Client: A phenylalanine faces outward from a strand of my target, large ribosomal subunit protein uL18, and an 89-residue minibinder is modelled against it.

Target sequence: MGAESSGNRRIKRKMRVRKRVKGSSERPRLCVFRSAKHIYAQLIDDTKGQTLVAVSSLSKDLASDIAGNGGNKKGAAVVGKAIGAAALAKGIKRISFDRNGFLYHGRVESLSKAARESGLQF

Starting binder: METKEELIERFENFVRALAFYVDALQGEGDENQIEDLKKEIRSKLPYMSEEERELIRKLLKTKDVEEAKELRKKIKKVSRRNLEEALNQ

Here is the predicted structure of the unmutated complex.
Amino acid sequence: MGAESSGNRRIKRKMRVRKRVKGSSERPRLCVFRSAKHIYAQLIDDTKGQTLVAVSSLSKDLASDIAGNGGNKKGAAVVGKAIGAAALAKGIKRISFDRNGFLYHGRVESLSKAARESGLQF
Amino acid sequence: METKEELIERFENFVRALAFYVDALQGEGDENQIEDLKKEIRSKLPYMSEEERELIRKLLKTKDVEEAKELRKKIKKVSRRNLEEALNQ
């Protein structure tokens, strides 16, 4: 007789820490986070422990483009375009996309597509 | 009453928010982003043990990135232990 049910064993496997995408100076990590009202993106050089660019639906420079759409796909696309432009301005073309455990759909997908359309390679 | 799957999801969302918050401190982040991430983390406080709450309060006050990284590690360890205990009930 086991100490736990089969359902508990499946749940414990879900608890295993997902391997984090690692960024480098040549290929930084583009990480996303979404809250109920906003979406955030960061470009991170994990070898230096440094966040190179941070953009979100709360960024002052994006206020007019976001126009209250911080919680949906439209705002996510604005953020994706903005972080793509900021990365390119710093000479960063290659990145590793880290969906941070979120499913690749909805806002996360919209952000990713906009960043790719801005010229980022991943 | 939360299911075990809900407990796991809450833990995972909290860990994501912690990581993202500390990463935001590593550079010149948007002040609004940092404050909103603090609000997100604060919304989890009622679900935390007193040990966790003390560490989280310290994390949200510090601007020292190295201290924030160490606090994030401590909080994650305590929160994982508490989750594992809850799943075994």

Consultant: That is target Phe33, met by the binder's first two helices. Every structure and outcome here is computed, with no binding measured. Each mutant alters the binder and is compared with the working design, the best so far.

Client: Are I8Q, R16I and N32G together likely to make the binder stickier? Ile8 touches target Ile11 and Met15, Arg16 meets target Phe33 and the Asn100 to Phe102 loop, and Asn32 grazes target Leu58 and Lys60.

Consultant: No, predicted binding is about unchanged. None of the new residues keeps a steady contact, but the binder sits differently, so this says little about each position.

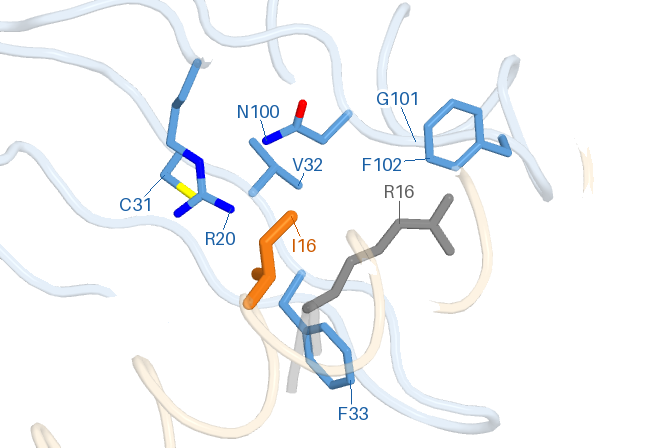
R16I near target Phe33, Asn100 and Phe102, with the old side chain gray, the new one orange and target residues blue. Only one of the repeated predictions is pictured each time, with dashes for its possible hydrogen bonds; a bond that most other predictions lack is treated as absent in the text.

Client: Do A17I, N32Y and D36I tighten or loosen the modelled complex? Ala17 rests on target Phe33, Asn32 grazes target Leu58 and Lys60, and Asp36 touches Leu58 and hydrogen-bonds to target Tyr40.

Consultant: They loosen it, and no reliable placement is predicted. Added bulk may crowd the interface, though no single mutation can be blamed.

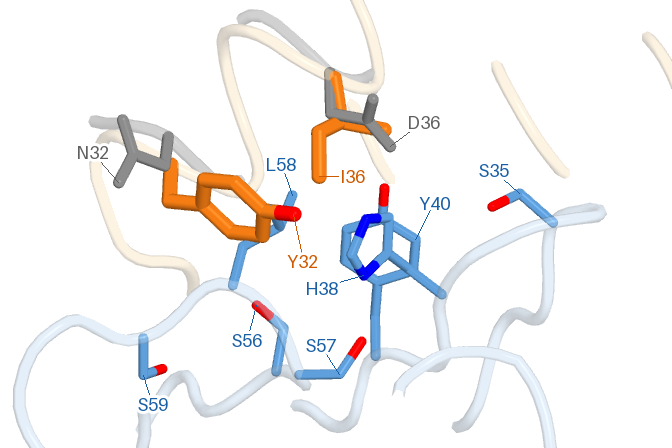
D36I and N32Y laid onto the working design's pose, near target Tyr40 and Leu58.

Client: Does N13Y strengthen or weaken the complex? Asn13, in the first helix, only brushes target Phe33.

Consultant: It strengthens the predicted complex and joins the working design. Tyr13 packs against Phe33, probably because an aromatic ring offers more matching surface than a small amide. Binder Asp36 and Glu40 lose some packing.

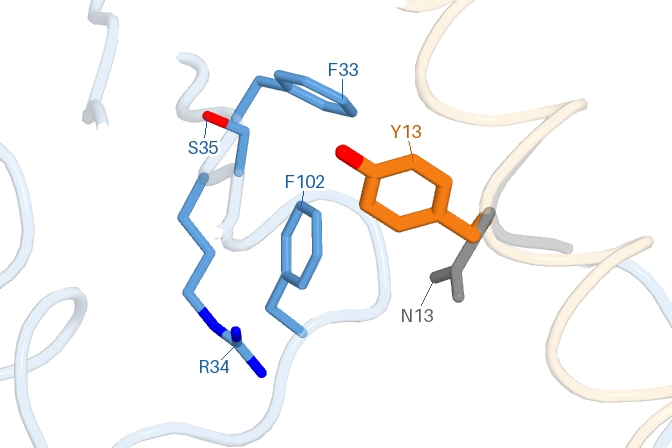
N13Y beside target Phe33 and Phe102.

Client: How does D23N alter the interaction? Asp23, further along that helix, forms a salt bridge with target Arg29, touches target Ile44 and hydrogen-bonds through its backbone to target Thr51.

Consultant: The predicted interaction is enhanced, so Asn23 stays. It trades the salt bridge for packing and a hydrogen bond with target Gln42, while binder Glu12 pairs with target Arg18. An amide, able to both donate and accept hydrogen bonds, may suit this spot better.

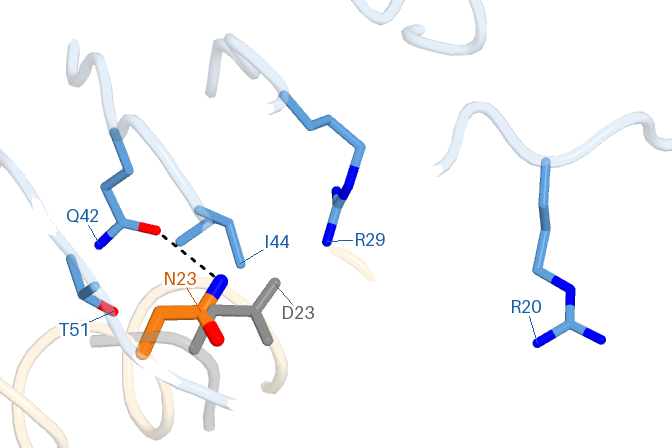
D23N among target Arg29, Gln42, Ile44 and Thr51.

Client: Should R16M with A17K and F20I count as a gain-of-binding mutant? All three original residues touch target Phe33, and Phe20 also contacts target Cys31, Val32, Tyr40, Ala41 and Gln42.

Consultant: No, predicted binding falls sharply, with no dependable pose. Losing the broad ring or forcing lysine into alanine's space could each be responsible.

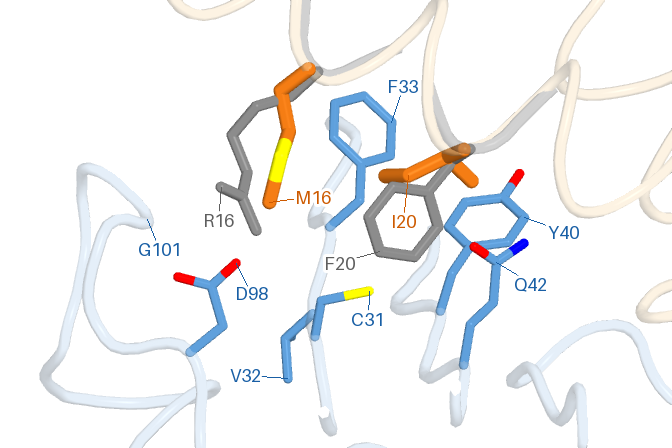
F20I and R16M laid onto the working design's pose, near target Val32, Phe33 and Tyr40.

Client: Is E5A likely to make the binder stickier? Glu5, early in the first helix, has no lasting contact in the working design.

Consultant: No, binding is expected to stay much the same. Ala5 just grazes target Ile11, presumably too lightly to matter.

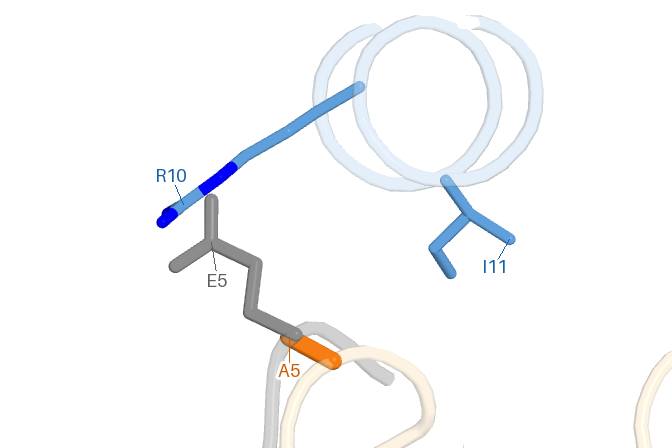
E5A near target Arg10 and Ile11.

Client: Does N88Q tighten or loosen the complex? Asn88, in the fourth helix, just reaches target Asn8.

Consultant: Neither; modelled binding is about the same. Gln88 finds no steady partner, which suggests a peripheral position.

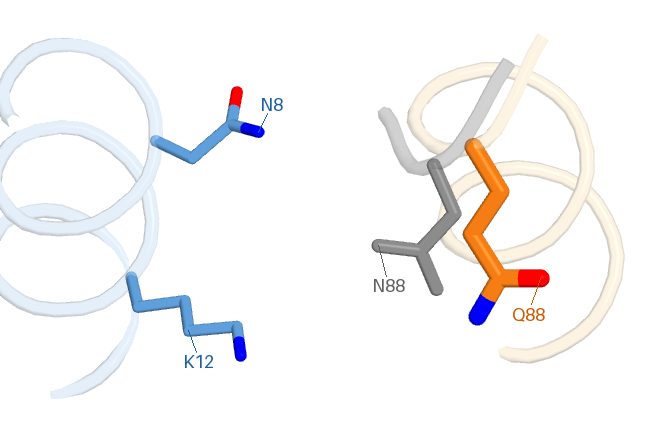
N88Q near target Asn8 and Lys12.

Client: Does D36G strengthen or weaken the complex? Asp36, in the second helix, lies against target Tyr40 and Leu58, hydrogen-bonding to the tyrosine.

Consultant: It greatly strengthens the predicted complex and is carried forward. Gly36 hardly touches either residue, but binder Gln33 gains packing on target Ser56, and binder Glu40 hydrogen-bonds to target Ser35. Removing a carboxylate that is costly to bury may let the helix settle better.

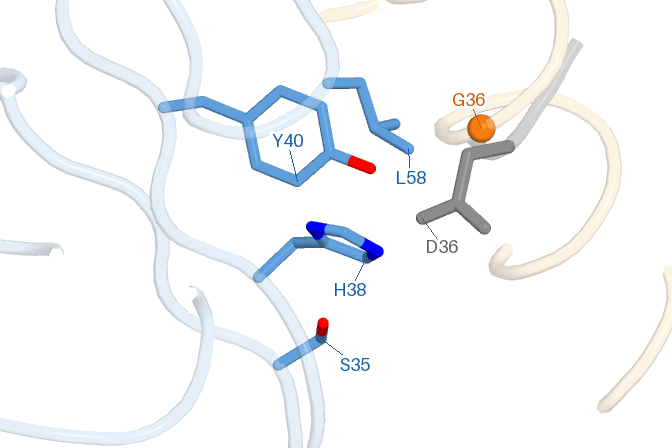
D36G beside target Ser35, Tyr40 and Leu58.

Client: How do E12Y, R16F and E28T alter the interaction? Glu12 pairs with target Arg18. Arg16 touches target Phe33 and Phe102 and bonds to the target's Asn100 backbone. Glu28, in a loop, contacts target Thr51 through Val53 and Lys90.

Consultant: The predicted interaction is diminished. Tyr12 packs against target Met15, Arg18 and Phe102, and Phe16 against target Phe33 and Asn100, while Thr28 only skims the surface. The new packing apparently cannot repay two lost salt bridges and arginine's hydrogen bond.

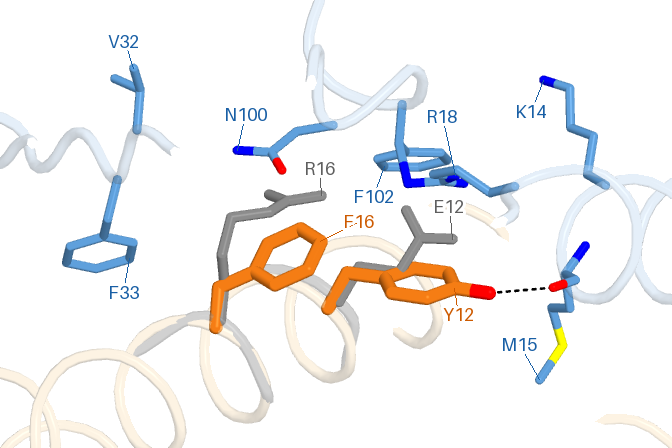
R16F and E12Y near target Met15, Arg18, Phe33 and Phe102.

Client: Is K4E with G36D and N88S a gain-of-binding mutant? Lys4 and Asn88 brush target Asn8, and Gly36 brushes target Tyr40 and Leu58.

Consultant: No, a large loss is predicted. Yet Glu4 pairs with target Arg10, Asp36 hydrogen-bonds to target Tyr40, and Ser88 bonds to the target's Gly7 backbone. The returning aspartate is the likeliest cause, given the effect of removing it.

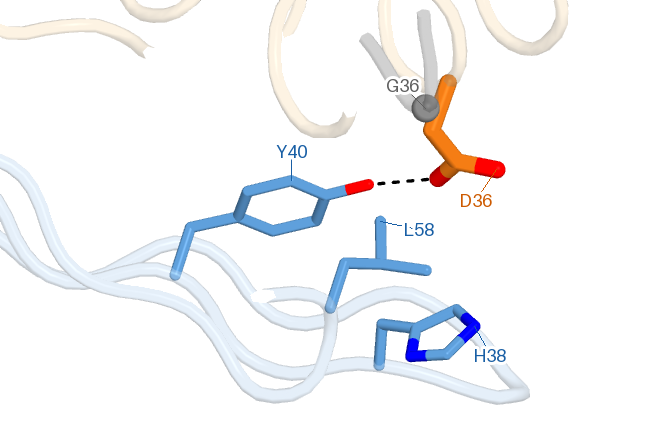
G36D beside target His38, Tyr40 and Leu58.

Client: Is N32L likely to make the binder stickier? Asn32, in the second helix, now rests on target Leu58 and hydrogen-bonds to its backbone.

Consultant: No, it is predicted to be less sticky. Leu32 touches target Lys60 instead. Its side chain cannot form that hydrogen bond, which may explain the loss.

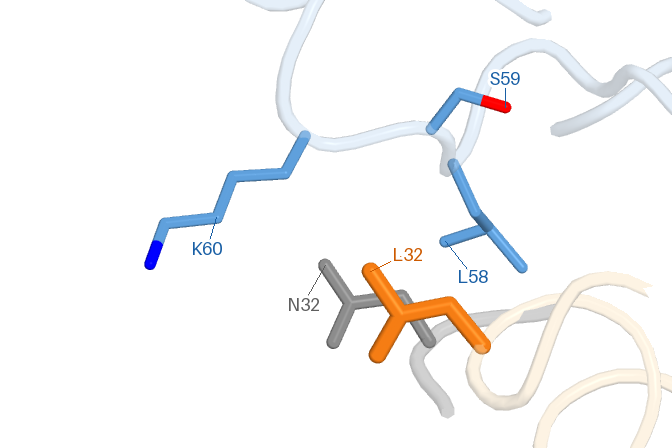
N32L near target Leu58, Ser59 and Lys60.

Client: Does Y13N tighten or loosen the complex? It removes the binder ring lying against target Phe33.

Consultant: It loosens the modelled complex. Asn13 still touches Phe33, so the size and character of the contact seem to matter.

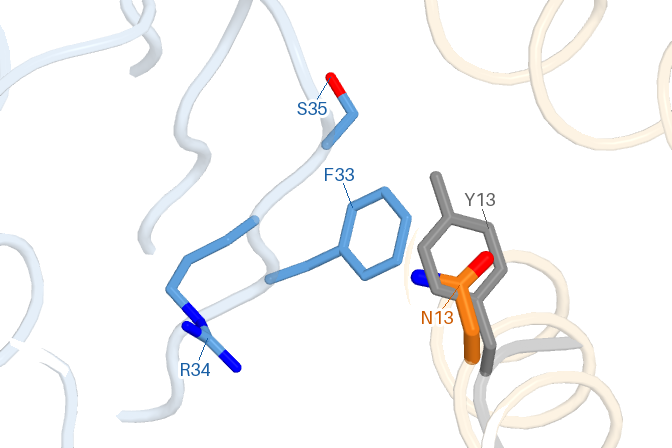
Y13N beside target Phe33, Arg34 and Ser35.

Client: Does K4E alone strengthen or weaken the complex? Lys4, in the first helix, lightly touches target Asn8.

Consultant: Neither, by the prediction. Glu4 forms a salt bridge with target Arg10, perhaps too exposed to water to add much. This further implicates G36D in the earlier triple mutant.

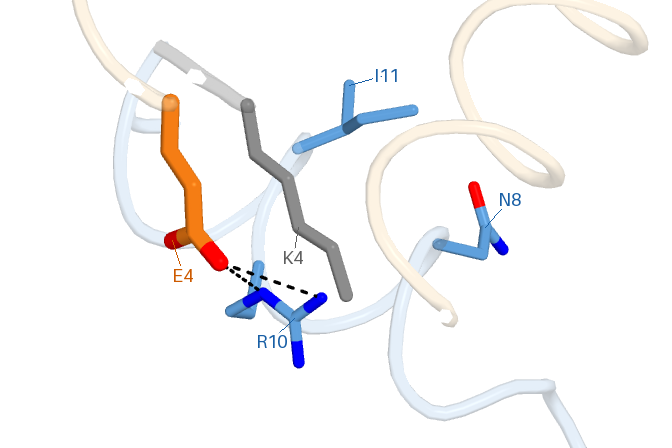
K4E near target Asn8, Arg10 and Ile11.

Client: How do F20E, A24E and E28W alter the interaction? Phe20 spans the target strands carrying Phe33 and Tyr40, Ala24 grazes target Gln42, and Glu28 meets target Thr51 through Val53 and Lys90.

Consultant: The predicted interaction is greatly diminished, and the binder's placement becomes uncertain. Burying a charge where the ring sits is a plausible cause, though the mutations are not separated.

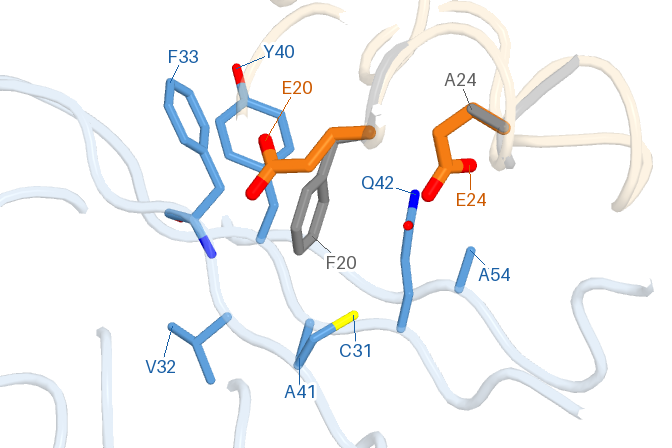
F20E and A24E laid onto the working design's pose, near target Phe33, Tyr40 and Gln42.

Client: Should Y13L count as a gain-of-binding mutant? It replaces the tyrosine on target Phe33 with another hydrophobic residue.

Consultant: No, it loses predicted binding. Leu13 contacts target Phe102 instead. With both leucine and asparagine trailing tyrosine, this position appears to prefer an aromatic ring.

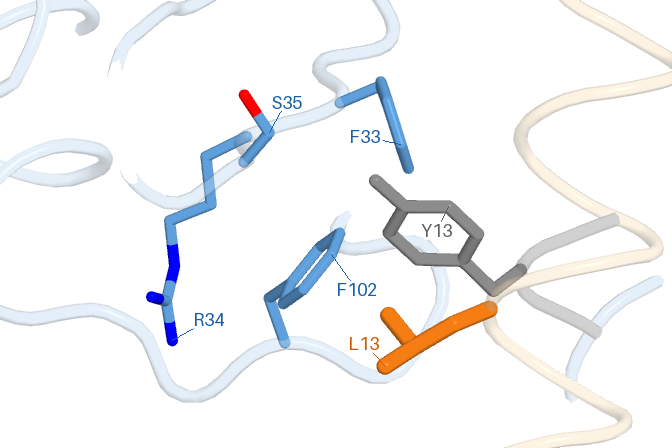
Y13L near target Phe33 and Phe102.

Client: Are F20R, E28K and K69M likely to make the binder stickier? Phe20 covers those two target strands, Glu28 pairs with target Lys90, and Lys69, in the fourth helix, skims target Gly49.

Consultant: No, it is predicted to be far less sticky, with no trustworthy pose. Arginine may fit the ring's largely nonpolar site poorly, and Lys28 might repel target Lys90.

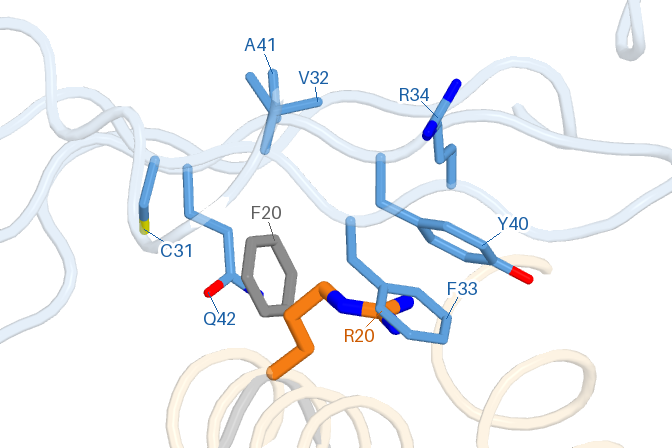
F20R laid onto the working design's pose, near target Cys31, Phe33 and Tyr40.

Client: Do the loop mutations G27V, D30V and D64S tighten or loosen the complex? Gly27 and Asp64 have no steady target contact, and Asp30 grazes target Ser59.

Consultant: They tighten the modelled complex, and all three are kept. Both valines pack against target Ala54, Val27 also meets target Thr51, and binder Gln33 bonds to the target's Val55 backbone. Ser64 finds no partner. The added nonpolar contact probably helps, but no mutant isolates it.

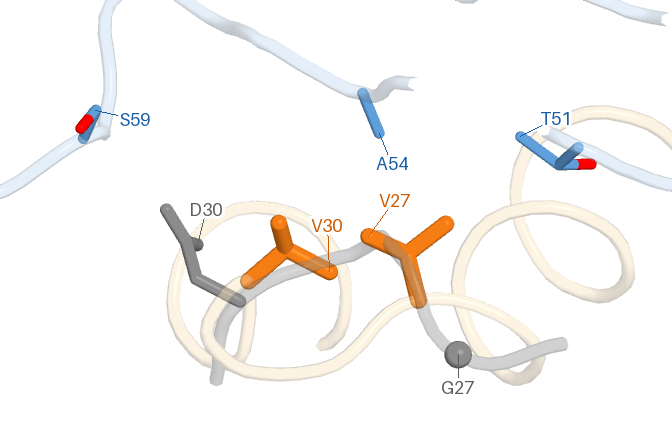
G27V and D30V near target Thr51, Ala54 and Ser59.

Client: Does K4E strengthen or weaken this complex? Lys4 now has no consistent target contact.

Consultant: Neither, as modelled. Glu4 again pairs with target Arg10, and binder Glu5 with target Lys14. The contacts alone do not explain the lack of gain.

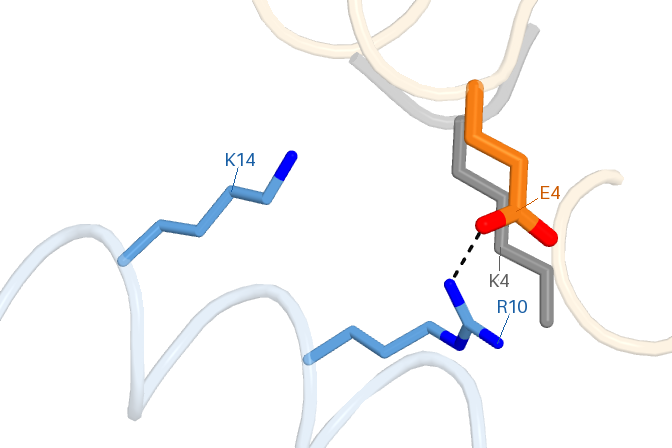
K4E near target Arg10 and Lys14.

Client: Which design comes out best overall?

Consultant: The one carrying N13Y, D23N, G27V, D30V, D36G and D64S, which is predicted to bind far better than the start.

Final binder: METKEELIERFEYFVRALAFYVNALQVEGVENQIEGLKKEIRSKLPYMSEEERELIRKLLKTKSVEEAKELRKKIKKVSRRNLEEALNQ

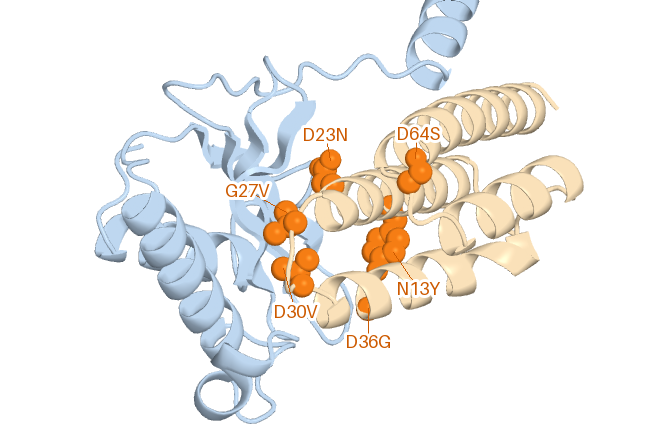
The whole final complex, with the target pale blue, the binder pale orange and side chains that differ from the start as orange spheres.

Client: So what does this target want from a binder?

Consultant: The predictions favor surrounding target Phe33 with binder Tyr13, Arg16, Ala17, Phe20 and Leu37. Single mutations support an aromatic ring at binder position 13. Every mutant lacking Phe20 fares far worse, though each carries other changes.

Around that core, they favor neutral amides on the binder: Asn23 and Gln33 bonding to target Gln42, and Asn32 to the target's Leu58 backbone. Binder position 36 does much better with glycine than aspartate, and valines at 27 and 30 appear to suit the target strand around Ala54.

They argue against charge at binder position 20, aspartate at 36 and leucine at 13 or 32, and show no clear reward for extra salt bridges near the binder's amino terminus.